The target was a pyridoxamine 5'-phosphate oxidase N-terminal domain-containing protein. Its site combined a largely hydrophobic surface of helices and strands with loops bearing charged and polar residues.

Target sequence: MPITNSDFGQALDRIGQGKHVSLTTFRKSGRPVSTPVGSLVHDGTLYALTAPDTGKVKRIRNNPQITIAPCAMNGTVPPGAPTATGTARLLDETSTAQVQDLMERRFCMYRLVRLVDRVLHRERPLIAIAITG

Starting nanobody (VHH): QVQLVETGGGLVQPGGSLRLSCTASGFTFSDYLMHWVRQAPGKGLEWLSSIDKSGTTTSYADSVKGRFTISRDNAKNTLYLQMNSLQPDDTAVYFCARDNLDEPFLPFDYWGQGTQVTVSS

Predicted complex (target, then binder):
Amino acid sequence: MPITNSDFGQALDRIGQGKHVSLTTFRKSGRPVSTPVGSLVHDGTLYALTAPDTGKVKRIRNNPQITIAPCAMNGTVPPGAPTATGTARLLDETSTAQVQDLMERRFCMYRLVRLVDRVLHRERPLIAIAITG
Amino acid sequence: QVQLVETGGGLVQPGGSLRLSCTASGFTFSDYLMHWVRQAPGKGLEWLSSIDKSGTTTSYADSVKGRFTISRDNAKNTLYLQMNSLQPDDTAVYFCARDNLDEPFLPFDYWGQGTQVTVSS
């Protein structure tokens, strides 16, 4: 059964309560690779930010189908955790900046990261990932 | 395999000093920016200080500026925090943390176990 927008939204209520999800992306072979990402749910969409030169970004370009589950900061997924399958979209620079501003407003830890980057004059290239059902 | 181990905590009277150390293993220490953060009982994490790869550029939270000094010795794979003029509000578990360049919401990808600092009369 395909997941509808309302079904995916209900899955996000269970999965998106924390600050992190385990994002599963797939190699061309179909082999899954799971990585923890910081995430934020806004208007039924789960957003993540990551560096553009990571393997997860390359895998999403090849296959936008993904799976999410709640996880700890170190990537550990609790036994029996809910999962959801969705589609990942890599956002452009303007949309990525909007996601960064949203994250900064909602998470004091991200404000700290932005402050530290600014004080240390560190450029951090990022790309936003939008995940929907 | 990546390990960060903090030492040097303890009980100290107000106005006292402590020097914390953080020994790193399992990665190339000199390739990473490093941070000190703390967590007081029942409080969230508070960033204190950061230092660049070479040790020449440092930054501090307003709450510790002028009292705390971050430094590193890349030859010994060790990060330091010199804490002077300690006050009861400085009581917390202190962690060193490795910077995470790839994941902004996971700003520190490896943390030590922490070392307790208690400032009490």
């Amino acid at each position: 059964m395909p997941i509808t927008n309302s079904d995916f939204g209900q899955a996000l209520d269970r999965i998106g309560q924390g600050k992190h999800v385990s994002l599963t992306t797939f190699r061309k072979s179909g082999r899954p690779v799971s990585t923890p990402v910081g995430s934020l749910v806004h208007d039924g969409t789960l957003y993540a930010l990551t560096a553009p030169d990571t393997g997860k970004v390359k895998r999403i370009r090849n296959n936008p189908q993904i799976t999410i589950a709640p996880c700890a900061m170190n990537g550990t997924v609790p036994p029996g955790a809910p999962t959801a399958t969705g589609t990942a979209r890599l956002l452009d620079e303007t949309s990525t900046a909007q996601v960064q501003d949203l994250m900064e407003r909602r998470f004091c830890m991200y404000r700290l990261v932005r402050l530290v980057d600014r004080v240390l004059h560190r450029e951090r290239p990022l790309i936003a990932i939008a995940i929907t059902g | 395999q990546v390990q960060l181990v903090e030492t040097g905590g303890g009980l100290v009277q107000p106005g006292g000093s402590l020097r914390l150390s953080c020994t790193a293993s399992g990665f190339t220490f000199s390739d990473y920016l490093m941070h000190w953060v703390r967590q007081a009982p029942g409080k969230g994490l508070e960033w204190l200080s950061s230092i660049d790869k070479s040790g020449t550029t440092t930054s501090y939270a307003d709450s510790v500026k002028g009292r705390f000094t971050i430094s590193r010795d890349n030859a010994k794979n060790t990060l330091y925090l010199q804490m002077n003029s300690l006050q009861p509000d400085d009581t917390a578990v202190y962690f060193c943390a490795r910077d995470n360049l790839d994941e902004p919401f996971l700003p520190f990808d490896y943390w030590g176990q922490g070392t307790q600092v208690t400032v009490s009369s």

Numbering is sequential along each chain and follows no antibody scheme. All structures were modelled, and the effects on binding were computed from those models, not measured.

At the start, the binder's CDR3 made most of the contacts, pairing acidic residues with target K56, R122 and R124 and placing nonpolar ones around target Y110. Framework, CDR1 and CDR2 residues added packing between target M109 and R122. Each design was made from, and compared with, the best one so far, called the parent.

## Design 1: L101D

The CDR3 swap L101D was predicted to weaken binding and was dropped. Leucine had packed against target R122, with a backbone hydrogen bond to R124. The variant could not be placed reliably, but the result suggested that packing mattered more here than a charge complementary to the arginines.

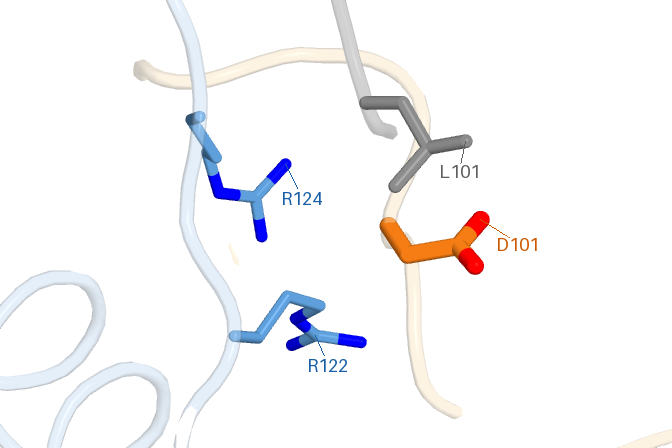
L101D beside target R122 and R124, with the old side chain in gray, the new one in orange and target residues in blue. Throughout, dashed lines are the polar contacts of just the one model drawn; a bond that most other predictions lack is treated as absent in the text.

## Design 2: L33K

In CDR1, L33K was predicted to be damaging, so the parent stood. Leucine had rested against target L120 and R122. No dependable pose emerged for lysine, whose charge may have suited neither the nonpolar leucine nor the positive arginine.

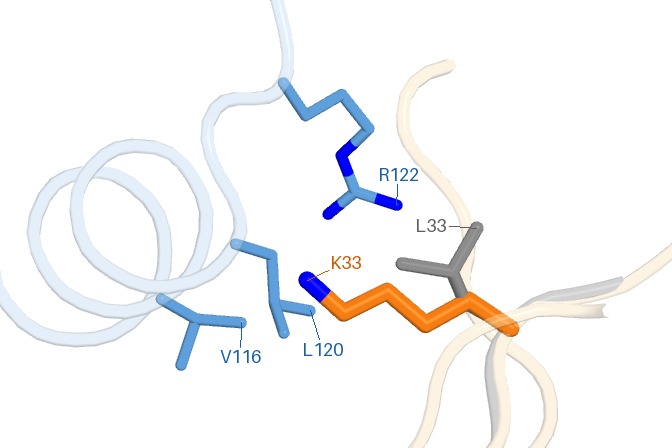
L33K laid onto the parent's pose, with target V116, L120 and R122.

## Design 3: P104I

P104I, in CDR3, was predicted to weaken binding and was discarded. Proline had fitted against target L49, Y110 and L126. The variant's placement was uncertain, although a branched side chain without proline's backbone constraint could plausibly have disturbed that fit.

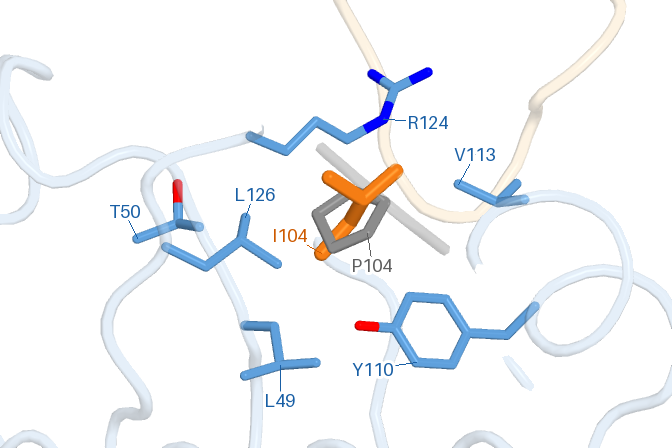
P104I among target residues including L49, Y110 and L126.

## Design 4: N100S

Predicted binding weakened with the CDR3 swap N100S, which was not kept. Asparagine had bonded to target R124 through its backbone, something serine could also do in principle. With no trustworthy model of the new complex, the contacts did not explain the loss.

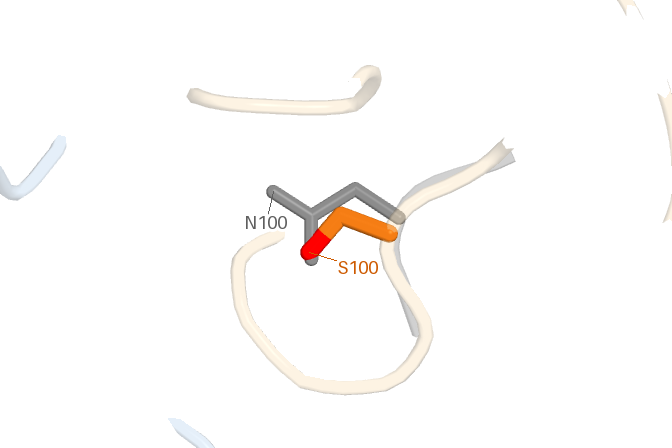
Close-up of the binder swap N100S.

## Design 5: L101Y

The CDR3 swap L101Y was predicted to strengthen binding, and this design became the parent. Tyrosine retained the backbone bond to target R124, extended the packing from R122 to E123 and R124, and hydrogen-bonded to the E123 backbone. Its broad ring apparently covered this loop well enough to outweigh two losses: binder N100's bond to target R124 and binder P104's contact with target L49.

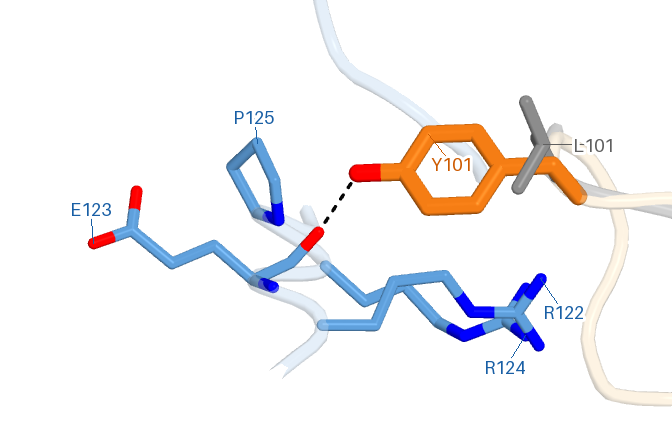
L101Y with target R122, E123, R124 and P125.

## Design 6: S59R

In CDR2, S59R was predicted to be damaging and was set aside. Serine had packed against target V119, whereas arginine only grazed L115 and V119, and binder W47 lost contact with target V116. A long, charged side chain seemed poorly suited to this hydrophobic helix face.

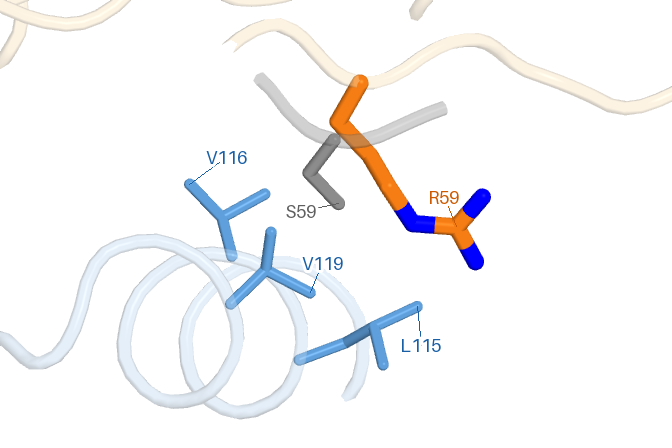
S59R with target L115, V116 and V119.

## Design 7: L33E

L33E, in CDR1, was predicted to weaken binding, leaving the parent unchanged. Leucine had contacted target L120 and R122, and although glutamate might have paired with the arginine, no reliable pose was found. Since both charges had fared badly here, nonpolar character was probably what counted.

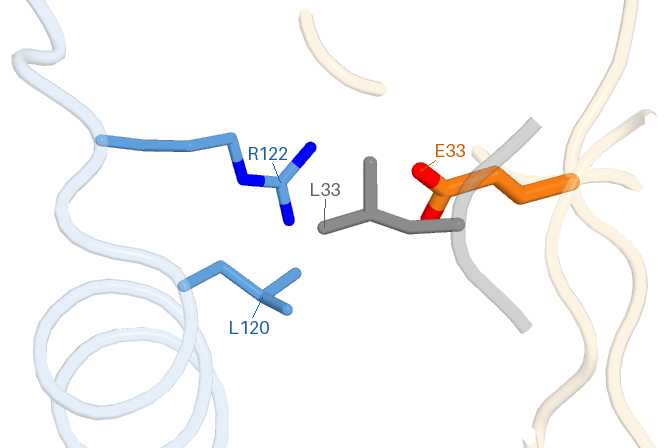
L33E beside target L120 and R122.

## Design 8: F105R

The CDR3 swap F105R was predicted to be tolerated, but brought no gain and was not adopted. Phenylalanine had packed against target G38, L49, M103, F107 and Y110, with a backbone bond to H20. Arginine packed only against target P36, and the binder shifted.

Binder H35, V37 and W47 gained contacts with target V116, L112 and L115, respectively, while binder L33 lost its packing and W47 left target L112. The new contacts may have compensated, so the result did not show that arginine suited the hydrophobic pocket.

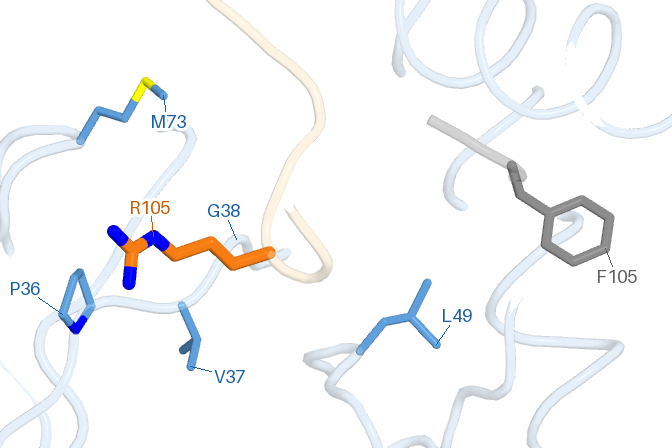
F105R with the parent laid onto the new pose, near target P36, V37, G38, L49 and M73.

## Design 9: P104G

P104G, in CDR3, was predicted to be damaging and was dropped. Proline had packed against target Y110, R124 and L126, whereas glycine only brushed A51, R124 and L126. The pose moved, bringing binder L106 onto target F107 but taking binder L33 off target L120 and R122, and binder T57 off L120. Removing the ring probably cost both packing and loop rigidity.

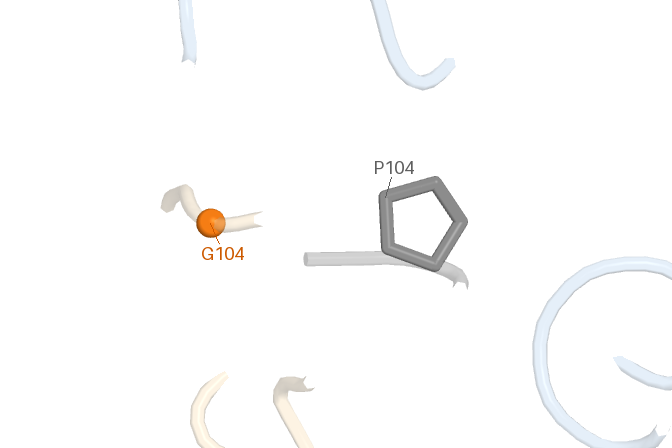
P104G, with the parent laid onto the new pose.

## Design 10: P104I

Made this time in the parent carrying Y101, P104I was again predicted to weaken binding and was discarded. Proline's contacts with target Y110, R124 and L126 gave way to an unresolved interface. Together with the glycine result, this pointed to a need for proline's particular shape, which hydrophobic bulk did not replace.

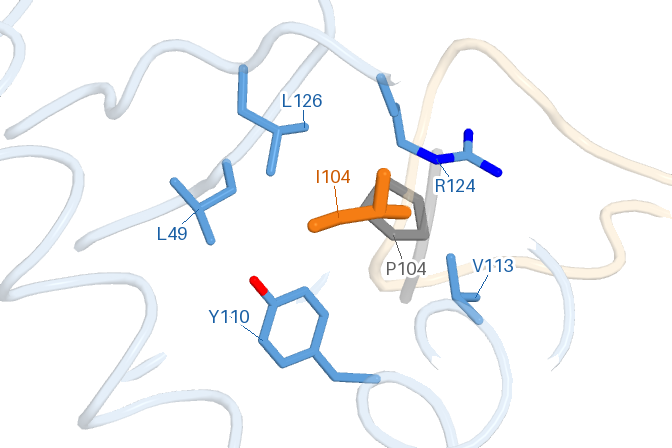
P104I with target L49, Y110, V113, R124 and L126.

## Design 11: Y101F

The CDR3 swap Y101F was predicted to leave binding about the same, and tyrosine was retained. Phenylalanine lost the hydrogen bond to target E123 but kept the packing along R122 to R124 and the backbone bond to R124. It also reached target P125, and binder P104 regained target L49. The aromatic ring therefore appeared more important than the hydroxyl.

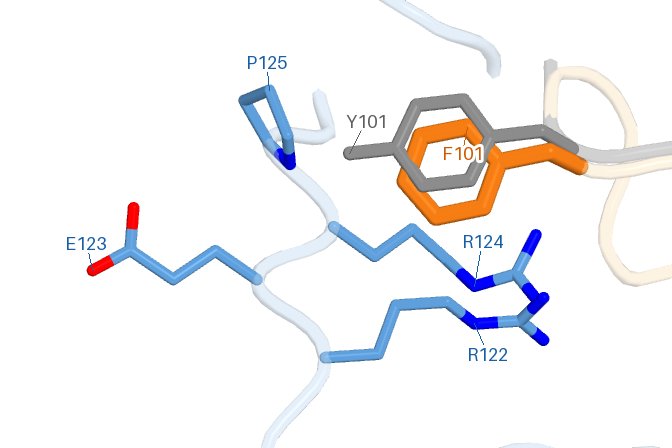
Y101F alongside target R122, E123, R124 and P125.

## Design 12: E103R

Reversing a CDR3 charge with E103R was predicted to be damaging, so the parent stood. Glutamate had formed a hydrogen bond to target T50 and a salt bridge with K56. Arginine made neither and only skimmed target R124. The binder repositioned, gaining framework contacts but losing others from CDR1 and CDR2. Loss of the charge pair, perhaps with repulsion from target K56, was the likely cause.

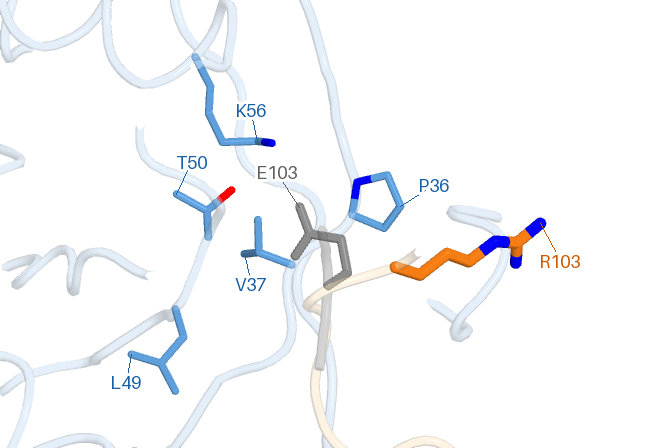
E103R among target residues including L49, T50 and K56.

## Design 13: N100Y

N100Y, in CDR3, was predicted to weaken binding severely and was rejected. The parent's asparagine made only marginal contact with target R124, and the variant had no credible pose, so contacts could not account for so large a drop. Because serine had also been unfavorable, asparagine may have helped to shape the loop.

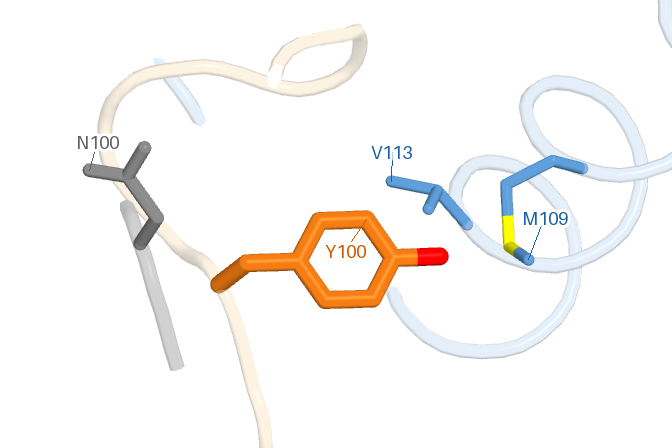
N100Y with target M109 and V113.

## Design 14: F105V

The CDR3 swap F105V was predicted to be advantageous and was carried forward with L101Y. Valine kept phenylalanine's packing against target G38, M103, F107 and Y110, but lost L49 and the backbone bond to H20. Binder P104 picked up target L49 and binder D102 gained a backbone bond to target T50, while binder S59 left target V119. The smaller hydrophobic residue may have let the loop settle more closely.

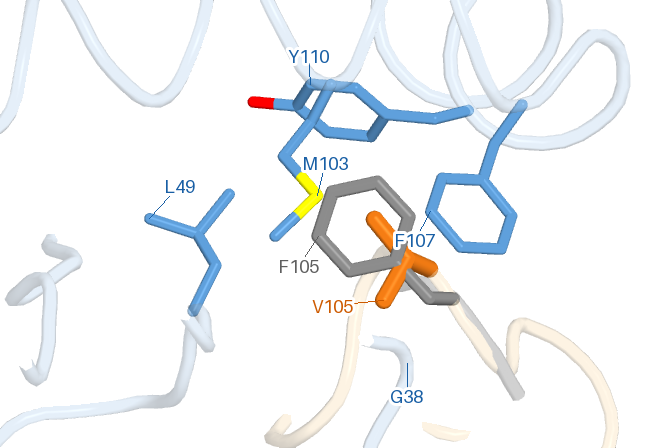
F105V with target G38, L49, M103, F107 and Y110.

## Design 15: Y101L

Restoring the original CDR3 residue with Y101L was predicted to weaken binding, and tyrosine stayed. Leucine still touched target R122 and R124 but lost both the packing and the hydrogen bond at E123. Contacts returned between binder S59 and target V119, and from binder D99 and N100 to target R124, yet apparently did not make up for the ring.

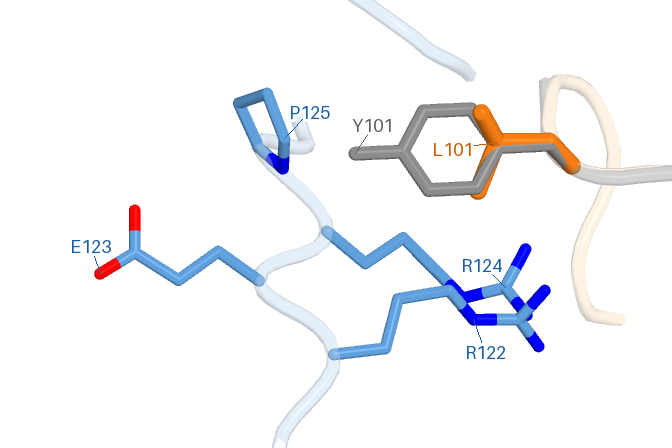
Y101L next to target R122, E123, R124 and P125.

## Design 16: P107G

P107G, in CDR3, was predicted to strengthen binding greatly and was kept. Proline had packed against target M109 and V113, which glycine scarcely reached. Elsewhere, binder W47 gained target V119, binder S50 met target L120, and binder N100 recovered its backbone bond to target R124. Binder L33, W47 and T57 lost contacts with target R122, L112 and L120, respectively. This exchange did not obviously explain the size of the gain, but a freer backbone may have improved the overall fit.

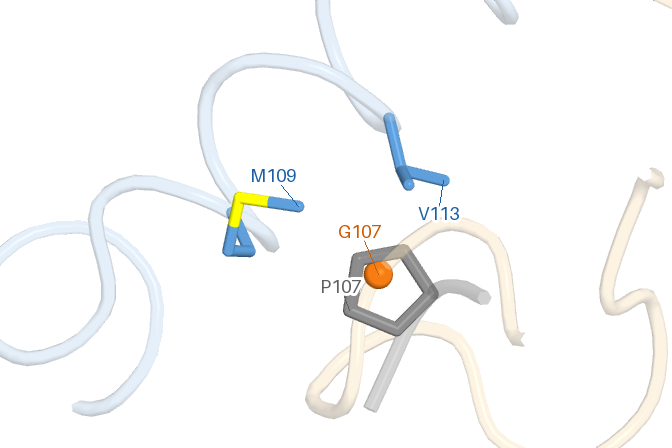
P107G beside target M109 and V113.

## The final design and the target's preferences

The best design carried L101Y/F105V/P107G. It had a confidently modelled interface and was predicted to bind far more strongly than the starting nanobody.

Final sequence: QVQLVETGGGLVQPGGSLRLSCTASGFTFSDYLMHWVRQAPGKGLEWLSSIDKSGTTTSYADSVKGRFTISRDNAKNTLYLQMNSLQPDDTAVYFCARDNYDEPVLGFDYWGQGTQVTVSS

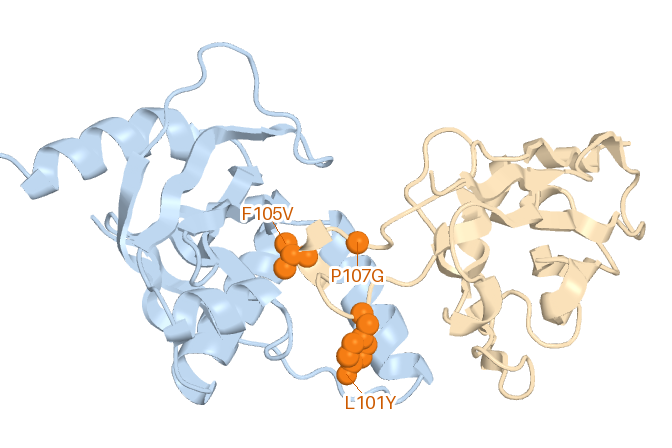
The whole final complex, with the target in pale blue, the binder in pale orange and side chains that differ from the start as orange spheres.

The predictions favored an interface carried by CDR3. They called for an aromatic residue at binder position 101 to lie along target R122 to R124, glutamate at 103 to meet target T50 and K56, and proline at 104 against target Y110 and L126. A compact hydrophobic residue, valine, did best at 105, in the pocket lined by target M103, F107 and Y110. Asparagine at binder position 100 and glycine at 107 were also preferred, probably for their effects on loop shape.

Binder L45, W47, F108 and W111 covered the target's hydrophobic helix, and binder D99 paired with target R122, although none of these positions was varied. The predictions argued against charged residues at binder position 33, aspartate or leucine at 101, arginine at 59 or 103, serine or tyrosine at 100, and glycine or isoleucine at 104.